Student: The target is a DUF2764 domain-containing protein: MDKYYYLVSQLPFLTFDRELPINREQFLSEAEKWLSASEMKILLKADMNDFSYESTGSNIVKEYKDFEKHLRGELAKWRKARKNKSEYKLPVDMAGIDKGTPLDIERKLLFSRWAWIENKEEGHYFDLDFLLMYFIKLQILERLFTFDVQKGKERFMLLCESALKDIKPVSRTESFSTINHEQ

The starting nanobody is: QVQLVESGGGLVQAGDSLRLACAASGITSEIILMGWFRQAPGKEREYIARIYAEGNLPYYADSVKGRYTISRDNAKNTAYLQMNSLKPEDTANYYCAASDGSNDGPGNDRYNYWGQGTQVTVSS

Co-folded model of the target and the binder:
């Protein structure tokens, strides 16, 4: 359905490891102009940090939570194997997380979430599922900038540049720190 | 059938605090959104705050941001508006509004229940 055409056409494009062009408060405020209260409730349940399995009202959010459960389950098995000095073969969607610093590993796990979403986006252009996936992507970007801007005041930092292909270089701005102070 | 009753209004001095409450009764379905509006004499109605049942990321108008806090008790279907550092410009009739999701309209059209209002007067 093209119900959300005007909203989607106004949203900035999101790119992994690109500066955050809009914060979640700005996104939700814009979405509220076009979405019903019931649709906003569904949107607010699309929280990547919420591990509840309560009804979300959305199949795509349920699928994302199932993916998140898979990701965490595989990590737990891998950590247990390392503690017991045995090997555990990680699935292909988690390839390479057994290497690097804890920060490198977290960035790779965020990219796994991002890649999962982009695979699901096919066929979703101006619908609620697009908005749900957009909101989760926004949360991924917020977390990326939190890792790189430990005490950074108002600047984005280039994140995961070596892990990203075909993504335009990120321009550093002061937007992220300012957004966090609006709460 | 759903009724919203505001309470907590009154006459206070500049710098004082007030806490408004809005209790919903006659509920037949979940109240998914509660909001506060105000209208000063001769002015258009202003949307000042709202909170969804999820409780995360409440909204505030710039005119009240940092001074007002909205919260809700979902078990009681009651929303609260804590108003601090009140100014004479905050003088208005304050209205509670709610949505059970039955209106499919965007913006303020989403609110399908309205209270009678409670007067807040801030003297200098």
């Amino acid at each position: 359905m093209d119900k959300y055409y005007y909203l989607v056409s106004q949203l900035p494009f999101l790119t992994f490891d690109r500066e955050l062009p809009i914060n979640r408060e700005q996104f939700l405020s814009e979405a509220e102009k076009w979405l019903s209260a019931s649709e906003m409730k569904i949107l607010l349940k699309a929280d990547m940090n919420d591990f509840s399995y309560e009804s979300t009202g959305s199949n795509i959010v349920k699928e994302y939570k199932d993916f998140e459960k898979h990701l965490r389950g595989e990590l737990a098995k891998w950590r247990k194997a390392r503690k017991n000095k045995s090997e555990y073969k990680l699935p292909v969607d988690m390839a390479g997380i057994d290497k690097g610093t804890p920060l490198d590993i977290e960035r790779k796990l965020l990219f796994s979430r991002w890649a999962w979403i982009e695979n699901k986006e096919e066929g979703h252009y101006f619908d609620l599922d697009f908005l749900l996936m957009y909101f989760i992507k926004l949360q991924i970007l917020e977390r990326l900038f939190t890792f790189d801007v430990q005490k950074g005041k108002e600047r984005f930092m280039l994140l995961c540049e070596s892990a990203l292909k075909d993504i335009k270089p990120v321009s550093r701005t002061e937007s992220f720190s300012t957004i966090n102070h609006e709460q | 059938q759903v009724q919203l009753v505001e309470s907590g209004g009154g006459l206070v001095q500049a710098g004082d605090s007030l806490r408004l409450a809005c209790a919903a009764s006659g509920i037949t379905s979940e109240i998914i959104l509660m909001g506060w509006f105000r209208q000063a004499p001769g002015k258009e109605r202003e949307y000042i705050a709202r909170i969804y049942a999820e409780g995360n990321l409440p909204y505030y108008a710039d005119s009240v941001k940092g001074r007002y806090t909205i919260s809700r008790d979902n078990a009681k279907n009651t929303a609260y508006l804590q108003m601090n550092s009140l100014k004479p410009e905050d003088t208005a009739n304050y209205y509670c509004a709610a949505s059970d999701g039955s209106n499919d309209g965007p913006g303020n059209d989403r609110y399908n229940y309205w209270g009678q209002g409670t007067q807040v007067t801030v003297s200098s």

Tutor: All the structures and binding effects we discuss are computed predictions, not laboratory measurements.

Student: The binder's S99 only grazes the target's A37. Does the S99D variant lose affinity for the target?

Tutor: Yes, predicted affinity falls steeply, and no reliable bound arrangement emerges. Aspartate may be costly because a nearby alanine offers nothing to balance its charge. The starting design remains the parent sequence.

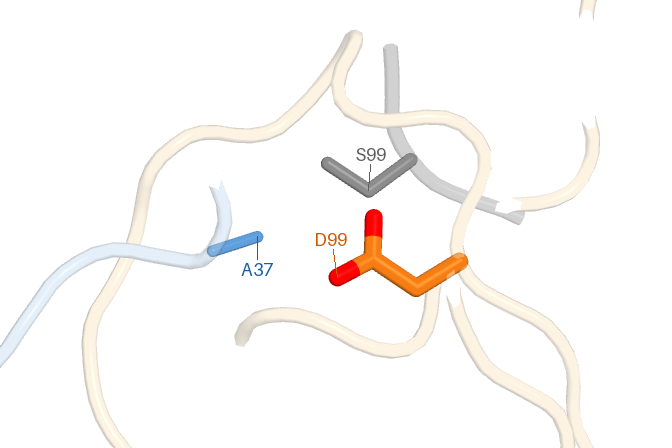
S99D beside target A37, with the old side chain gray, the new one orange and target residues blue. Here and below, any dashes link polar atoms that lie close in one sampled model; a bond that most other predictions lack is treated as absent in the text.

Student: Binder R110 forms a salt bridge with target E32, rests against E32 and A37, and hydrogen-bonds to the backbone of E32 and L35. After R110E, how well does this binder bind?

Tutor: Probably far less well than before, and its placement becomes uncertain. Reversing the charge likely turns attraction to E32 into repulsion, so R110 stays.

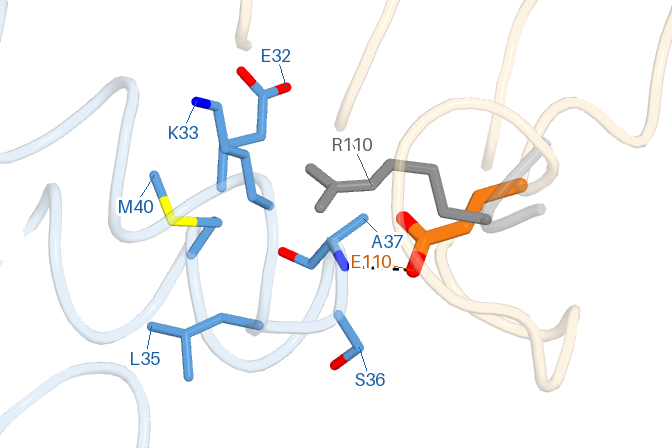
R110E with target E32, L35, A37 and their neighbours.

Student: Binder I32 lies against target A37, S38 and K41, while binder G107 brushes target E32 and K33. Any binding penalty from I32T+G107E?

Tutor: Yes, a large predicted penalty, with no dependable pose. Threonine may weaken nonpolar packing, or glutamate may repel E32, but the pair doesn't separate those explanations.

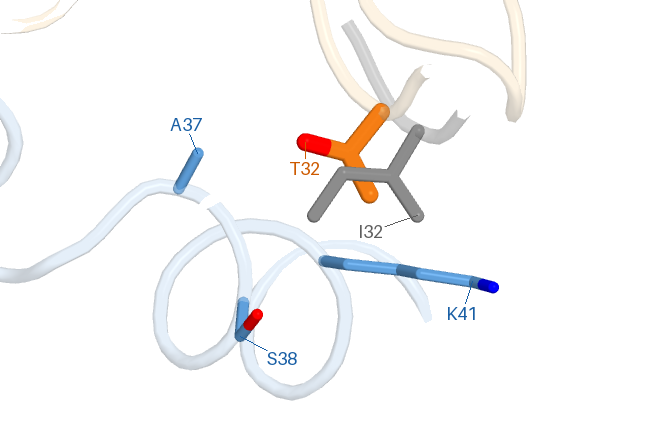
I32T with target A37, S38 and K41.

Student: Binder Y52 hydrogen-bonds to target E32 and sits against E32, A37, M40 and L44. Does the Y52K variant lose affinity?

Tutor: Yes, much of the predicted affinity is lost, and the binder can't be placed reliably. Although lysine could in principle pair with E32, it probably can't replace a broad ring that covers nonpolar surface while also supplying a hydrogen bond.

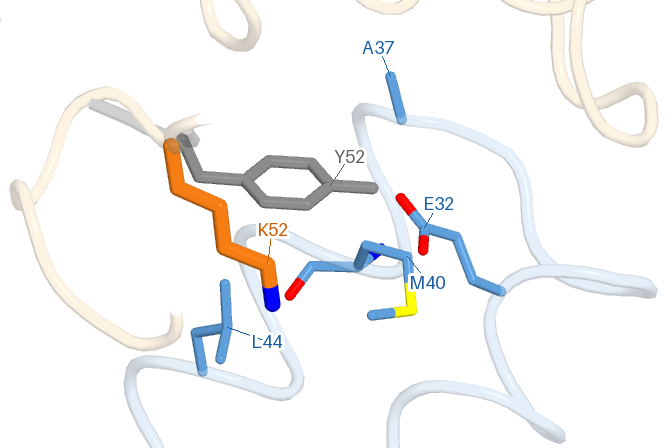
Y52K laid onto the parent sequence's pose, with target E32, A37, M40 and L44.

Student: Y52R+P106I changes that same tyrosine, plus the binder proline resting on target W34. How well does this variant bind?

Tutor: Probably far less well than the parent sequence, with no trustworthy complex. Losing the tyrosine ring would fit the Y52K result, though P106I may contribute too.

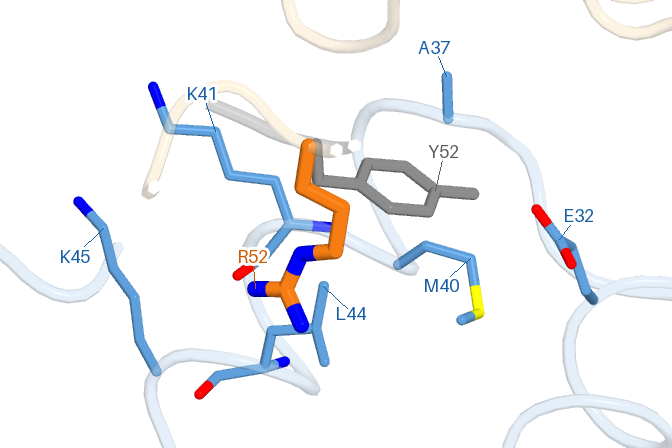
Y52R laid onto the parent sequence's pose, with target residues including E32, M40 and L44.

Student: In CDR2, binder R50 presses against target E32 and forms a salt bridge with it, while G55 has no consistent partner. Any binding penalty from R50L+G55R?

Tutor: None; it's a predicted bonus, and this becomes the parent sequence. L50 only skims E32, but R55 forms a salt bridge with target D47, despite lying near the positive target R24. Binder E54 now meets target L44, and binder Y59 meets target S29 and E32. Meanwhile, binder Y52 leaves target A37, binder L57 leaves target L28, and binder G101 loses its backbone hydrogen bond to target S38. The new bridge and packing plausibly outweigh the losses, though neither edit can take the credit alone.

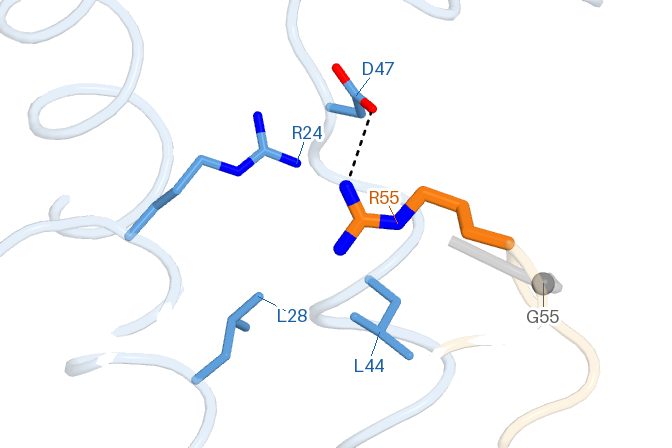
G55R with target R24, L28, L44 and D47.

Student: Binder L50 now skims target E32, and Y59 lies against target S29 and E32. Does the L50M+Y59S variant lose affinity?

Tutor: Yes, the computed loss is large, and no convincing pose remains. Serine is probably too short to preserve the tyrosine's packing, although methionine could also fit poorly.

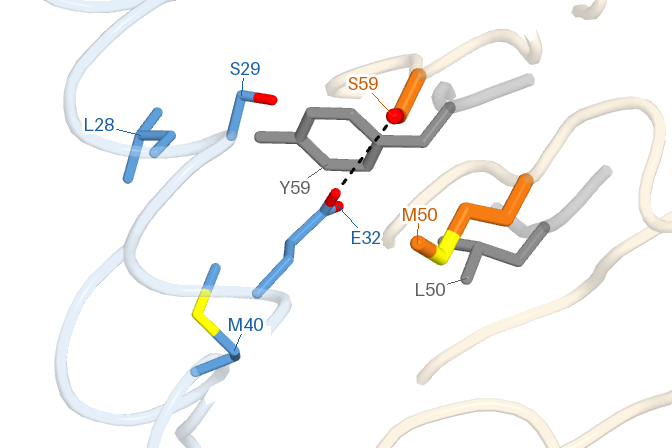
L50M+Y59S with target L28, S29, E32 and M40.

Student: Binder P58 makes no lasting target contact, and P106 rests on target W34. After P58A+P106Y, how well does this binder bind?

Tutor: Probably better than before, so both edits join the parent sequence. A58 still has no regular partner, Y106 lies against W34, and binder L50 settles onto target E32. An aromatic ring may suit tryptophan's flat surface, but removing either proline could also let the backbone adjust.

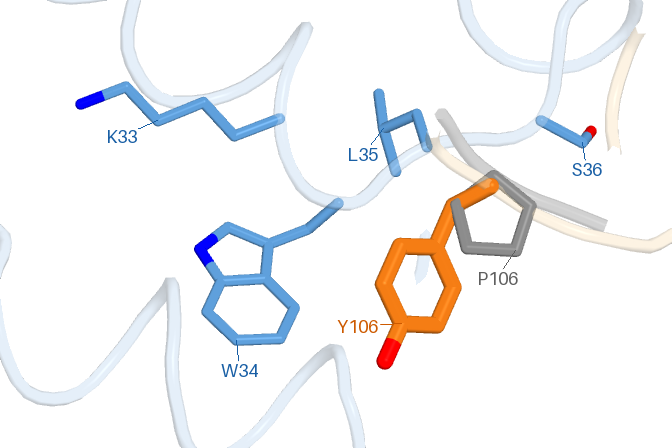
P106Y with target K33, W34, L35 and S36.

Student: Binder I32 still covers target A37, S38 and K41, and N103 just reaches target S36. Any binding penalty from I32D+N103R?

Tutor: Yes, a heavy one in the prediction, which leaves the complex unresolved. Even with K41 nearby, aspartate may be a poor substitute for isoleucine's nonpolar bulk. The arginine's share is unknown.

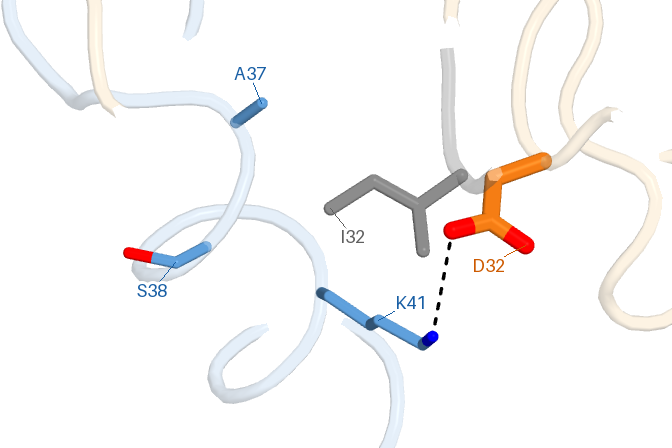
I32D with target A37, S38 and K41.

Student: G105, in the binder's CDR3, lightly touches target L35 and S36. Does the G105S variant lose affinity?

Tutor: No, it gains predicted affinity, and the edit enters the parent sequence. S105 brushes the same residues and also target A37. Such faint contacts don't really explain the gain; serine may steady the loop, being less flexible than glycine.

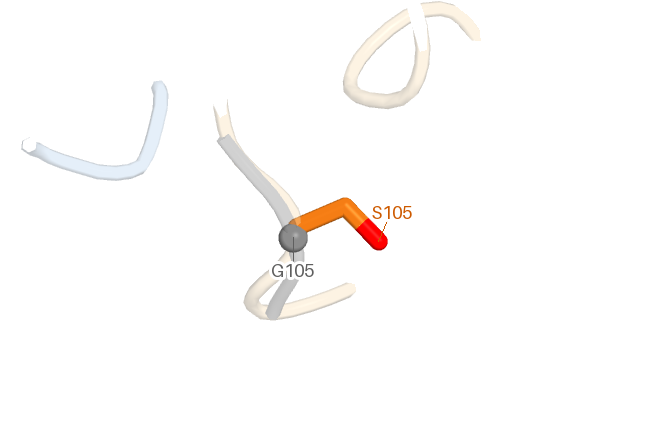
G105S, with no target residue close enough to be drawn.

Student: Binder L33 sits against target A37, while Y52 still contacts target E32, M40 and L44. After L33W+Y52Q, how well does this binder bind?

Tutor: Probably much less well, with no credible docking. Glutamine can hydrogen-bond but, like lysine and arginine, lacks the ring that seems to matter here. Tryptophan may also crowd A37.

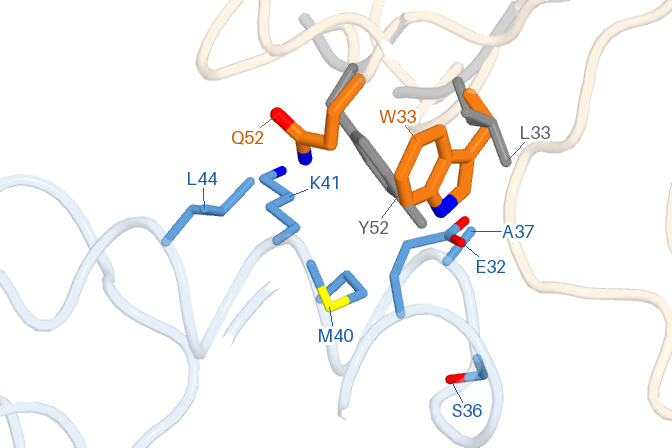
L33W+Y52Q laid onto the parent sequence's pose, with target residues including E32, A37, M40 and L44.

Student: L33S+Y106R replaces the binder's leucine on target A37 and its tyrosine on target W34. Any binding penalty?

Tutor: Yes, a severe predicted penalty, and the binder's position is uncertain. Both edits put more polar side chains at packing sites, which may weaken either contact or both.

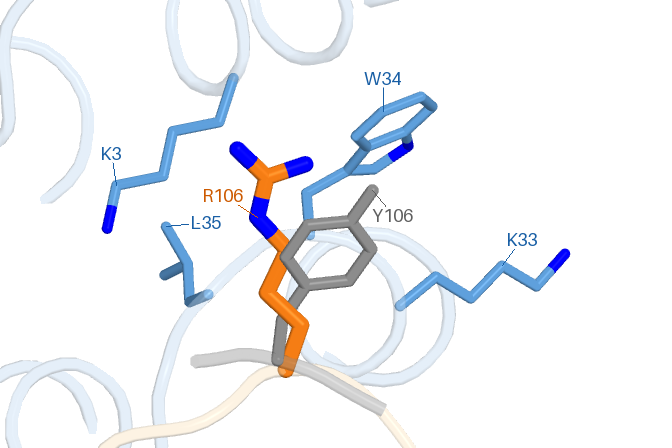
Y106R with target K3, K33, W34 and L35.

Student: Binder E30 forms a salt bridge with target K41, and Y106 remains on target W34. Does the E30N+Y106K variant lose affinity?

Tutor: Yes, modelled affinity is lost. N30 has no stable contact, while K106 still lies against W34. Binder R55 gains a salt bridge with target D50 and moves away from target R24, but loses a hydrogen bond to the target's L44 backbone. The missing K41 bridge, the missing ring or both could explain the decline, and neither edit is kept.

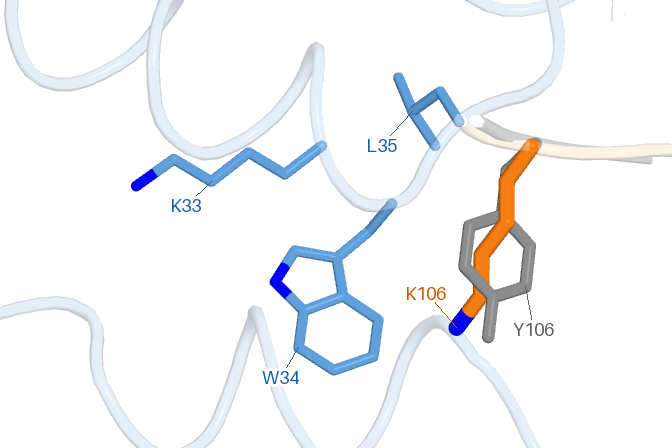
Y106K with target K33, W34 and L35.

Student: Binder G101 makes only glancing contact with target A37 and S38. After G101L, how well does this binder bind?

Tutor: Probably far less well than before, with no reliable pose to inspect. There may be no room for leucine, or the loop may need a backbone shape that glycine adopts more easily.

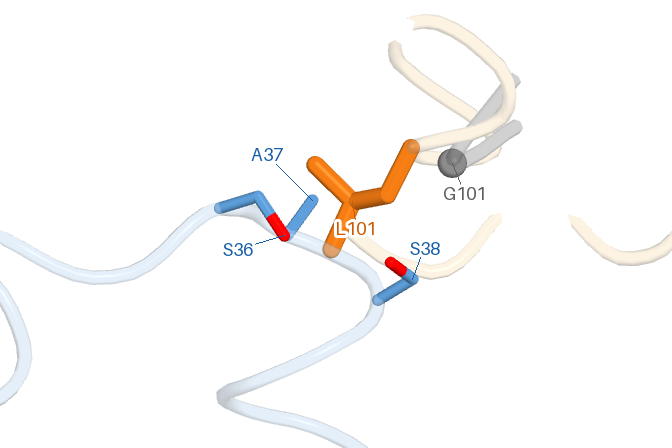
G101L laid onto the parent sequence's pose, with target S36, A37 and S38.

Student: Binder I32 lies against target A37, S38 and K41, and L57 against target L44. Any binding penalty from I32P+L57F?

Tutor: Yes, a penalty is predicted. F57 reaches target L28 and M40 as well as L44, but P32 loses steady contact, and binder E30 loses its bridge to K41. Binder R55 again leaves target R24 and trades its L44 backbone bond for a bridge with target D50. Proline may disturb CDR1 by more than the extra packing repays, so the parent sequence stays.

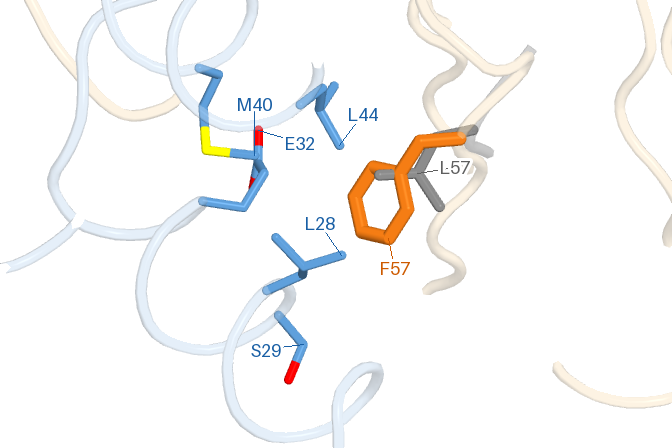
L57F with target L28, S29, E32, M40 and L44.

Student: Which design comes out best overall?

Tutor: The one carrying R50L+G55R+P58A+G105S+P106Y. It is predicted to bind far better than the start, with moderate confidence in its interface.

Its sequence is: QVQLVESGGGLVQAGDSLRLACAASGITSEIILMGWFRQAPGKEREYIALIYAERNLAYYADSVKGRYTISRDNAKNTAYLQMNSLKPEDTANYYCAASDGSNDSYGNDRYNYWGQGTQVTVSS

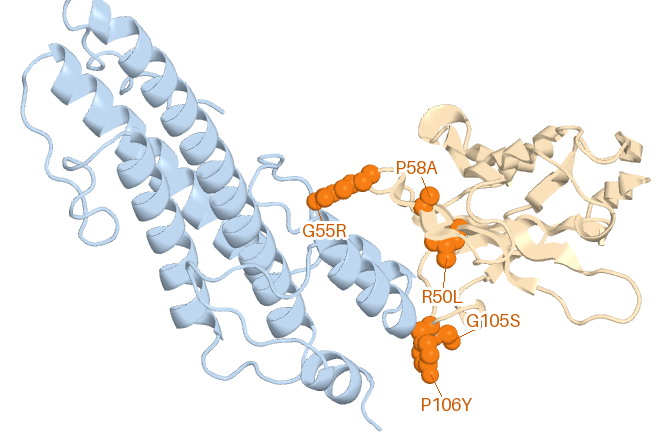
The whole final complex, with the target pale blue, the binder pale orange and side chains that differ from the start as orange spheres.

Student: So what does this target want from a binder?

Tutor: The predictions favor nonpolar and aromatic packing along its helices, supported by matched charges. Binder Y52 covers target M40 and L44 while hydrogen-bonding to E32, and binder R110 supplies a positive partner for E32. Single edits support keeping both.

The evidence elsewhere comes mostly from paired edits, so it is less certain. It favors aliphatic side chains at binder positions 32 and 33 around target A37, tyrosine at 59 against target S29 and E32, and tyrosine at 106 on target W34. It also favors an acid at binder position 30 for target K41, and arginine at 55 for target D47, together with leucine at 50. Binder E54 pairs with target K45 in the final model, though no variant tests it.

In CDR3, the predictions favor small residues: serine at 99 and 105, and glycine at 101. They argue against an acid at 99 or 110, bulk at 101, and swapping the binder's nonpolar or aromatic packing residues for polar ones, even when an opposite charge lies nearby on the target.